Engineer: The target is a glutaredoxin from Rhodospirillales: MKVEIYTKETCMFCHKAKAWFAEHNIPYEEKDVGTTAAFSAMQERVPGAKTVPQILIDGHVIGGWDNLSAYAEPILKKLRTAYPA

The starting binder is a nanobody: QVQLQESGGGLVQAGGSLRLSCAASGRTDSITMTGWFRQAPGKEREFVAAVIFILDETYYADSVKGRFTISRDNAKNTVFLQMNSLKPEDTAVYYCAGVPTVVPPDDPNNYKYWGKGTQVTVSS

A model of the two together, with the target as the first chain:
């Protein structure tokens, strides 16, 4: 089970998302979109994305911080099948 | 771009069963969540059921709990609504809807892709 997060350096919600995964000991791959090429690569994976973070689990787009936080409990439950507490 | 196509609607007697299908084509890997909605003449579109693919989480409107079951084909790209113990008040056009993120399941404005609908008519 793979967690990916598209981020920018000065992004508060990106820090909140990373902190949430770190707090629960869930590994994630961070993908910086500080260049035009990197941002375009994000948009190919997540059509219509205009902001960061963009969070993916096993290639499925969850959304941003608001989407993660709204579904935090069932997301963590699913992640715990691969990453026990 | 994603296309959704409903099938399985029809006329059925009260107490009967129908199974609706929602087949997805196009960029189907961009759908994280699928919902079923229904609309009777002169009424607002109302939530019926939803499933979040990665989480295996299902949600139901109170009016259909215990009678309807949403499920997903193992081959993917198809979501089903099994409708049992049908009542005349279940008569409506049923729409499937999809969205590329996780959203509150019961608001139709949260869904991006919509099928054309399939008519379900339950006679007494």
């Amino acid at each position: 089970m793979k967690v990916e997060i598209y981020t920018k350096e000065t992004c508060m919600f990106c820090h909140k998302a990373k902190a949430w995964f770190a707090e629960h000991n869930i590994p994630y791959e961070e993908k910086d979109v500080g260049t035009t090429a990197a941002f375009s690569a994000m948009q190919e994976r997540v059509p219509g994305a205009k902001t960061v973070p963009q969070i993916l689990i096993d290639g499925h787009v969850i959304g941003g911080w608001d989407n993660l936080s709204a579904y935090a409990e069932p997301i963590l439950k699913k992640l715990r099948t691969a990453y026990p507490a | 771009q994603v296309q959704l196509q409903e099938s399985g609607g029809g006329l059925v007697q009260a107490g009967g069963s129908l199974r609706l299908s929602c087949a997805a084509s196009g960029r189907t890997d961009s759908i994280t969540m699928t919902g079923w909605f229904r609309q009777a003449p002169g009424k607002e579109r109302e939530f019926v059921a939803a499933v979040i693919f990665i989480l295996d989480e299902t949600y139901y409107a109170d009016s259909v709990k215990g009678r309807f079951t949403i499920s997903r084909d193992n081959a993917k790209n198809t979501v089903f609504l099994q409708m049992n113990s049908l009542k005349p008040e279940d008569t409506a056009v049923y729409y499937c809807a999809g969205v590329p993120t996780v959203v509150p399941p019961d608001d139709p404005n949260n869904y991006k892709y919509w099928g054309k609908g399939t008519q379900v008519t339950v006679s007494s």

Where do they meet?

Analyst: On the target's strand around H60, V61 and I62, and the helical surface carrying N67, Y71 and K78. Binder CDR1 and CDR3 hydrogen-bond to the strand's backbone, while CDR2 lies against H60, Y71 and K78. Numbering is sequential along each chain, not an antibody scheme. All structures and outcomes here are computed predictions, plausible but untested.

Engineer: Is predicted binding diminished by T101→G in the binder's CDR3?

Analyst: Yes, diminished. Threonine rests on target I62 and G63; glycine trades that for a backbone hydrogen bond to V61. CDR1 gains contacts, but binder I52, I54 and V102 each lose one, which may outweigh the gains.

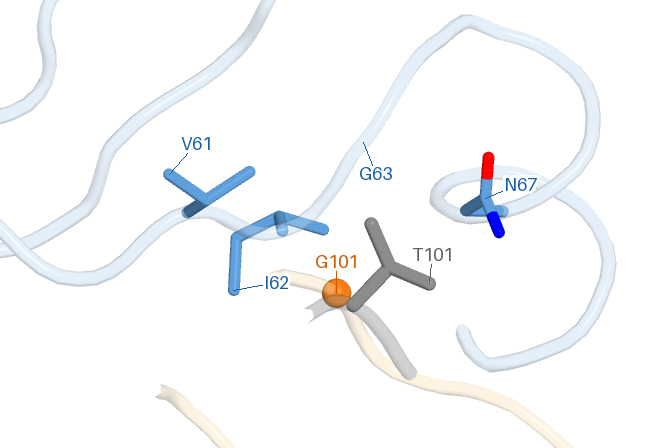
T101→G beside V61, I62, G63 and N67, with the old side chain gray, the new orange and target residues blue. Each close-up shows one of several predicted models, with close polar atoms joined by dashes; the text follows the consensus of the predictions, so the two can differ.

Engineer: Does I54→F in CDR2 enhance modelled affinity over the parent, our best design so far?

Analyst: No, it is comparable. Isoleucine reaches only target H60, while the larger ring also meets M1, I57, I62 and K78. The extra contact brings no clear gain, so the parent stays.

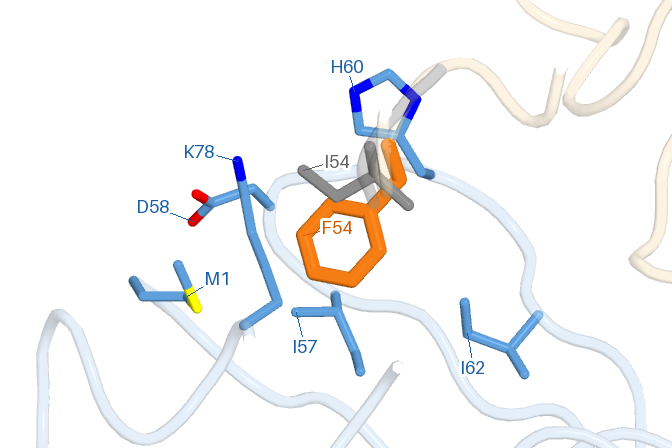
I54→F with target M1, I57, H60, I62 and K78.

Engineer: Is predicted binding enhanced by T32→V, I54→M and Y59→F together?

Analyst: No, diminished. Binder M54 adds target I57, and F59 settles against Y71. But valine lacks the hydroxyl that bonds T32 to the target's V61 backbone, a plausible cost that this variant cannot isolate.

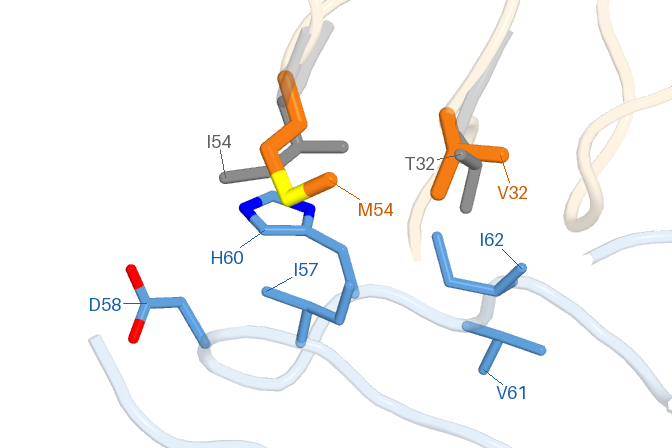
I54→M and T32→V near target I57, H60 and V61.

Engineer: Does expected binding fall with I54→H and Y59→V in CDR2?

Analyst: Yes, sharply. The original residues touch target H60 and graze Y71, respectively; the variant has no reliable placement. Polar histidine may suit the largely nonpolar patch poorly, but either substitution could be responsible.

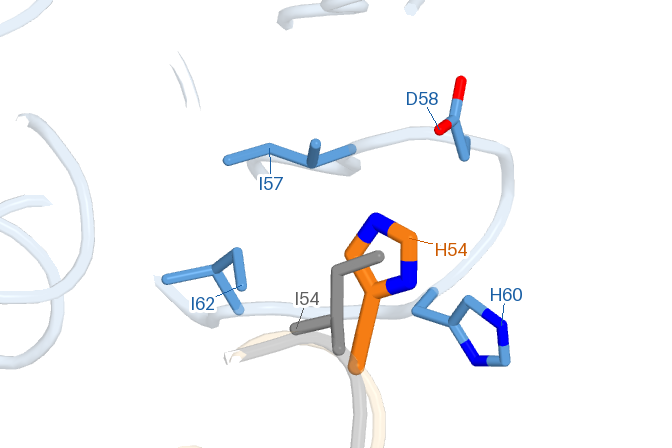
I54→H near target I57, H60 and I62.

Engineer: Does T101→V show higher predicted affinity than the parent?

Analyst: No, far lower. Valine keeps target G63 but loses I62, and binder V102 stops packing against N67. Swapping a hydroxyl for a methyl barely changes size, so this spot seems sensitive to what sits beside the strand.

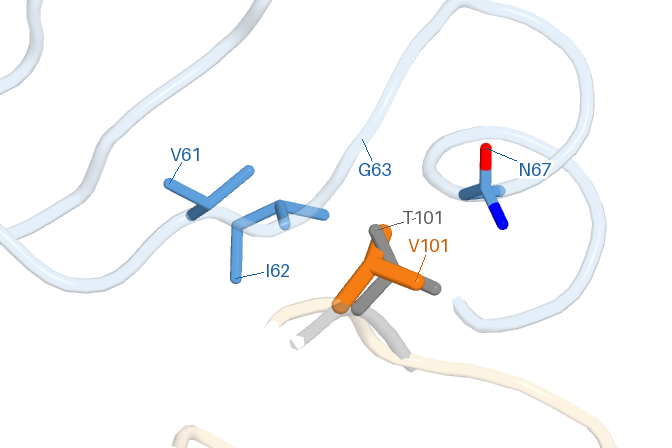
T101→V with target I62, G63 and N67.

Engineer: Do M33→Q, T101→N and V102→L enhance modelled binding?

Analyst: No, it is greatly diminished. Binder position 33 loses its faint touch on target Y71, and N101 only skims the strand. L102 keeps its backbone bonds and trades packing on target N67 for I75. The looser fit at 101 is one possible cause.

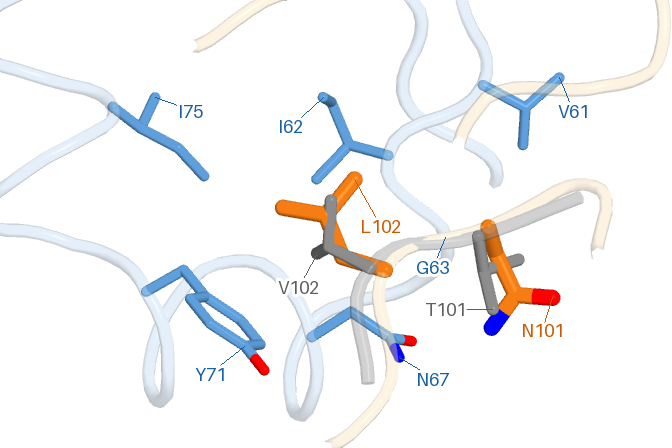
V102→L and T101→N near target I62, G63, N67, Y71 and I75.

Engineer: Is predicted binding weakened by I54→W with V103→N?

Analyst: Yes, severely. The parent's contacts here, with target H60 and Y71, give way to an uncertain binding geometry. Tryptophan may be too bulky, or asparagine may unsettle CDR3.

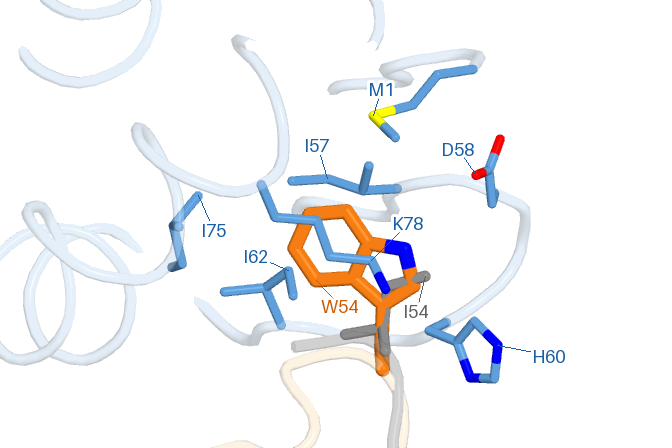
I54→W near target M1, I57, H60, I62 and K78.

Engineer: Do I52→L, V102→A and P104→L raise expected affinity above the parent's?

Analyst: No, it drops steeply. Binder positions 52 and 104 meet target Y71 much as before. The small A102 keeps its backbone bonds but no longer packs against N67, and binder D56 loses its salt bridge to target K78. Both losses could contribute.

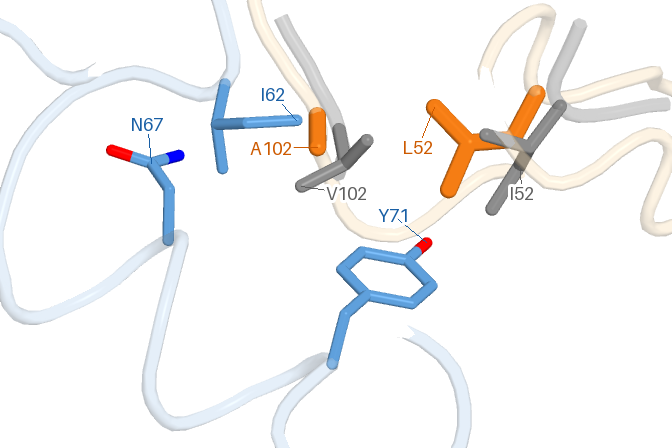
V102→A and I52→L with target I62, N67 and Y71.

Engineer: Is predicted binding enhanced by combining I54→F and T101→G?

Analyst: Yes, enhanced, and this becomes the parent. F54 extends from target H60 across M1, I57, I62 and K78. G101 exchanges side-chain packing for a backbone bond to target V61, which binder P100 now also contacts. Neither substitution helps alone. Perhaps the ring secures CDR2, whose contacts slip with glycine alone, letting the closer strand pairing pay off.

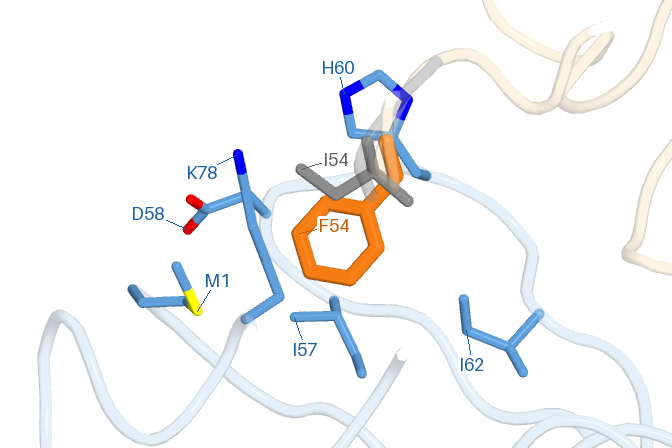
I54→F against target M1, I57, H60, I62 and K78.

Engineer: Does modelled binding decline with I52→L and P100→Y?

Analyst: Yes, it declines. L52 still meets target Y71. Y100 keeps V61 and adds P47, but binder S30 loses P47, so tyrosine may merely displace an existing contact while sacrificing proline's rigidity.

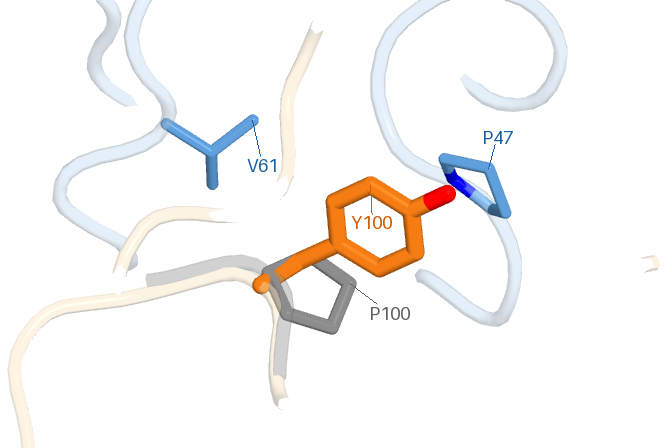
P100→Y beside target P47 and V61.

Engineer: Do V102→A and Y113→T in CDR3 improve predicted affinity over the parent?

Analyst: No, it is much weaker. Alanine retains its backbone bonds but stops packing against target I62 and N67, while T113 loses a glancing contact with P47. Gains in CDR1 and CDR2 don't compensate. Both variants with A102 fare badly, suggesting it needs more bulk, though neither isolates it.

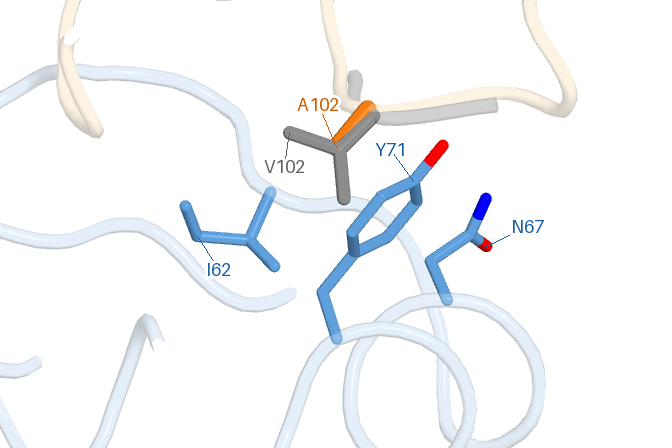
V102→A with target I62, N67 and Y71.

Engineer: Is expected binding enhanced by V102→M?

Analyst: No, essentially unaltered, so the parent stands. Methionine preserves the backbone bonds and packing on target I62 and Y71, reaching I75 instead of N67. Binder P100 loses target V61. A longer nonpolar chain appears tolerated.

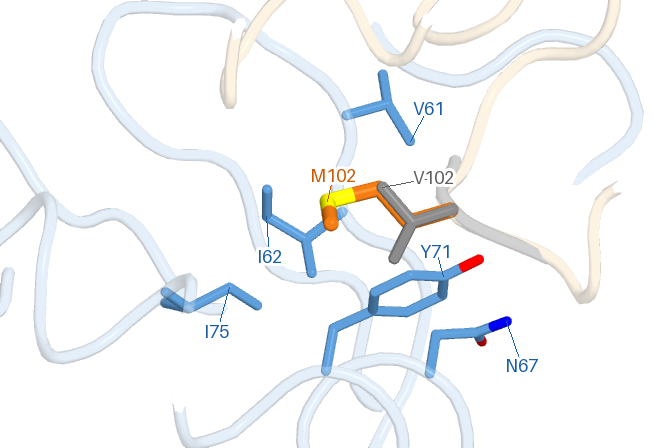
V102→M near target I62, N67, Y71 and I75.

Engineer: Is predicted binding diminished by F54→S?

Analyst: Yes, drastically, and no dependable arrangement of the complex emerges. Small, polar serine presumably cannot cover the patch that the ring spans between target M1, I57, H60, I62 and K78. This single substitution shows how much the parent relies on F54.

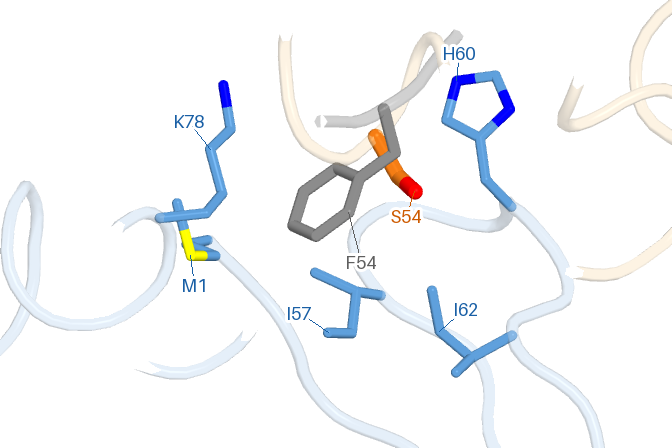
F54→S with target M1, I57, H60, I62 and K78.

Engineer: Does T32→S in CDR1 give higher modelled affinity than the parent?

Analyst: Yes, higher, and it carries forward. Serine keeps the hydrogen bond to the target's V61 backbone while shedding threonine's packing there. Binder F54 gains a backbone bond to target K78, though P100's packing and G101's bond to V61 disappear. The contacts don't fully explain the gain; removing the methyl may let the binder settle differently.

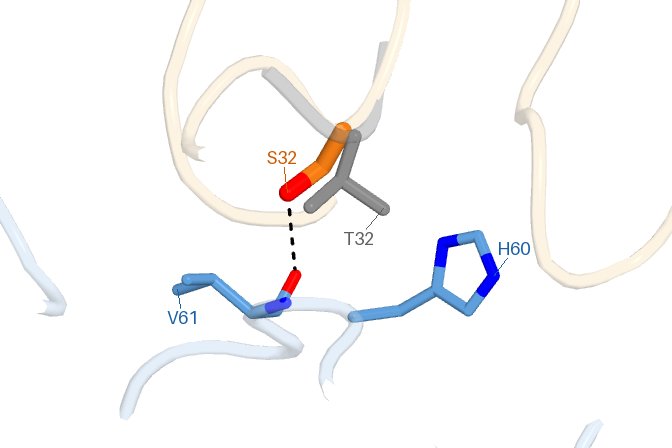
T32→S beside target H60 and V61.

Engineer: Do D56→E, V102→L and K112→A enhance predicted binding?

Analyst: Yes, enhanced, and all three enter the parent. Binder D56 by now hardly reaches target K78, whereas the longer glutamate forms a salt bridge. L102 keeps its backbone bonds and packing on target I62 and Y71, but not its packing on N67. A112 gives up lysine's bond to the target's P47 backbone. The restored charge pair is a likely contributor, but the credit can't be divided.

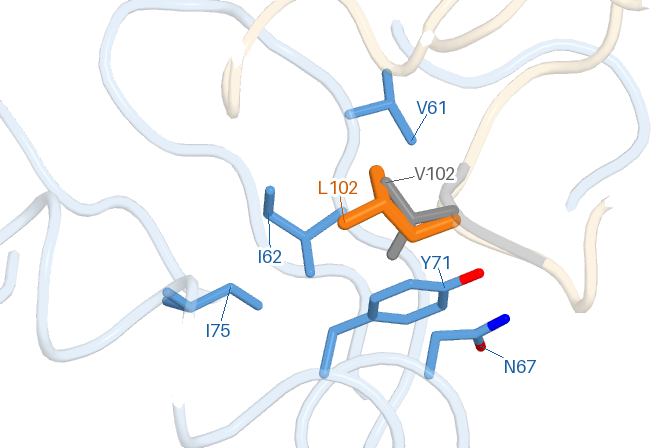
V102→L with target I62, N67, Y71 and I75.

Engineer: Does expected binding suffer with P100→S, V103→I and N109→E?

Analyst: No, it is about the same, and the parent remains. Binder S100, like proline, only brushes the target around P47 and V61. I103 keeps the backbone bond to target Y71, and position 109 makes no lasting contact either way.

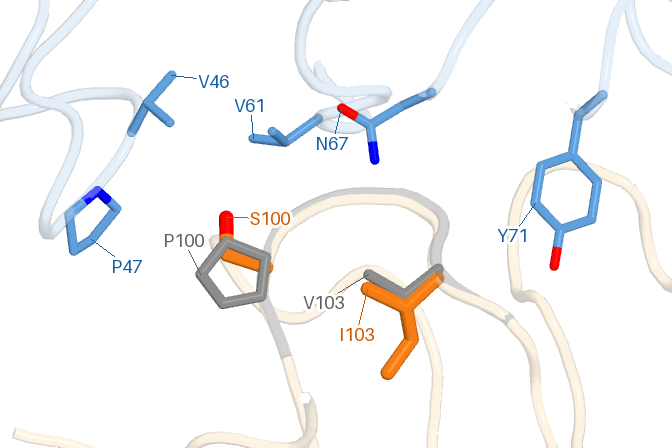
P100→S and V103→I near target P47, V61 and Y71.

Engineer: Do R27→K and F54→H enhance predicted affinity over the parent?

Analyst: No, it is greatly diminished. Binder K27 keeps arginine's bond to the target's E44 backbone and adds a salt bridge. H54, however, retains only target H60 of the ring's partners, and binder E56 loses its bridge to K78. New contacts from binder L55 and E57 don't make up for it. The smaller, more polar ring is the likelier cause.

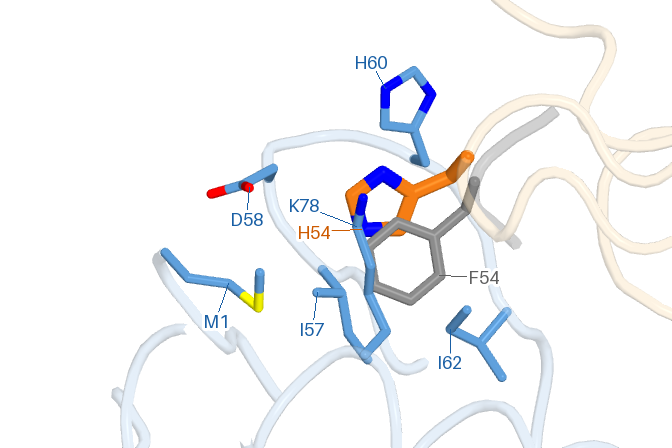
F54→H with target M1, I57, H60, I62 and K78.

Engineer: Which design comes out best overall?

Analyst: The one carrying T32→S, I54→F, D56→E, T101→G, V102→L and K112→A. Its predicted binding is far better than the start's, with a confidently modelled interface: QVQLQESGGGLVQAGGSLRLSCAASGRTDSISMTGWFRQAPGKEREFVAAVIFFLEETYYADSVKGRFTISRDNAKNTVFLQMNSLKPEDTAVYYCAGVPGLVPPDDPNNYAYWGKGTQVTVSS

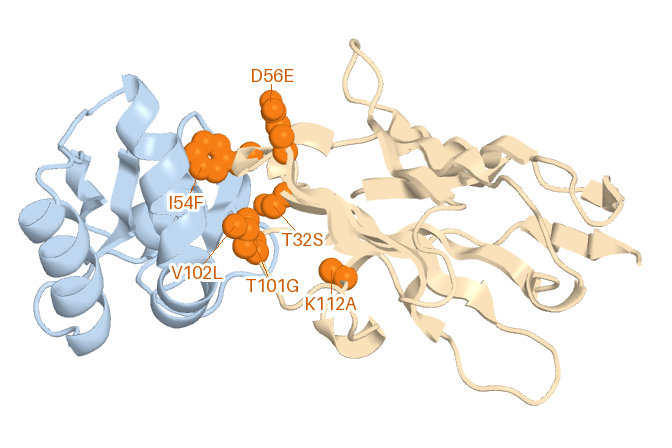
The whole final complex, target pale blue and binder pale orange, with side chains that differ from the start as orange spheres.

Engineer: What does this target want from a binder?

Analyst: The predictions favor phenylalanine at binder position 54, covering target M1, I57, H60, I62 and K78, paired with glycine at 101. They favor a small hydroxyl at 32 for the target's V61 backbone and, less certainly, glutamate at 56 for K78. Position 102 suits valine, leucine or methionine, packing against target I62 and Y71 while its backbone bonds to I62 and N67. Binder I52, L55 and V103 hold the helical face around Y71 and I75.

The predictions argue against serine at 54 and valine at 101. Histidine or tryptophan at 54, valine at 32 and alanine at 102 also look unfavorable, though they appear only alongside other substitutions. Extra contacts alone don't ensure better predicted binding, and a substitution that disappoints by itself may help with the right partner.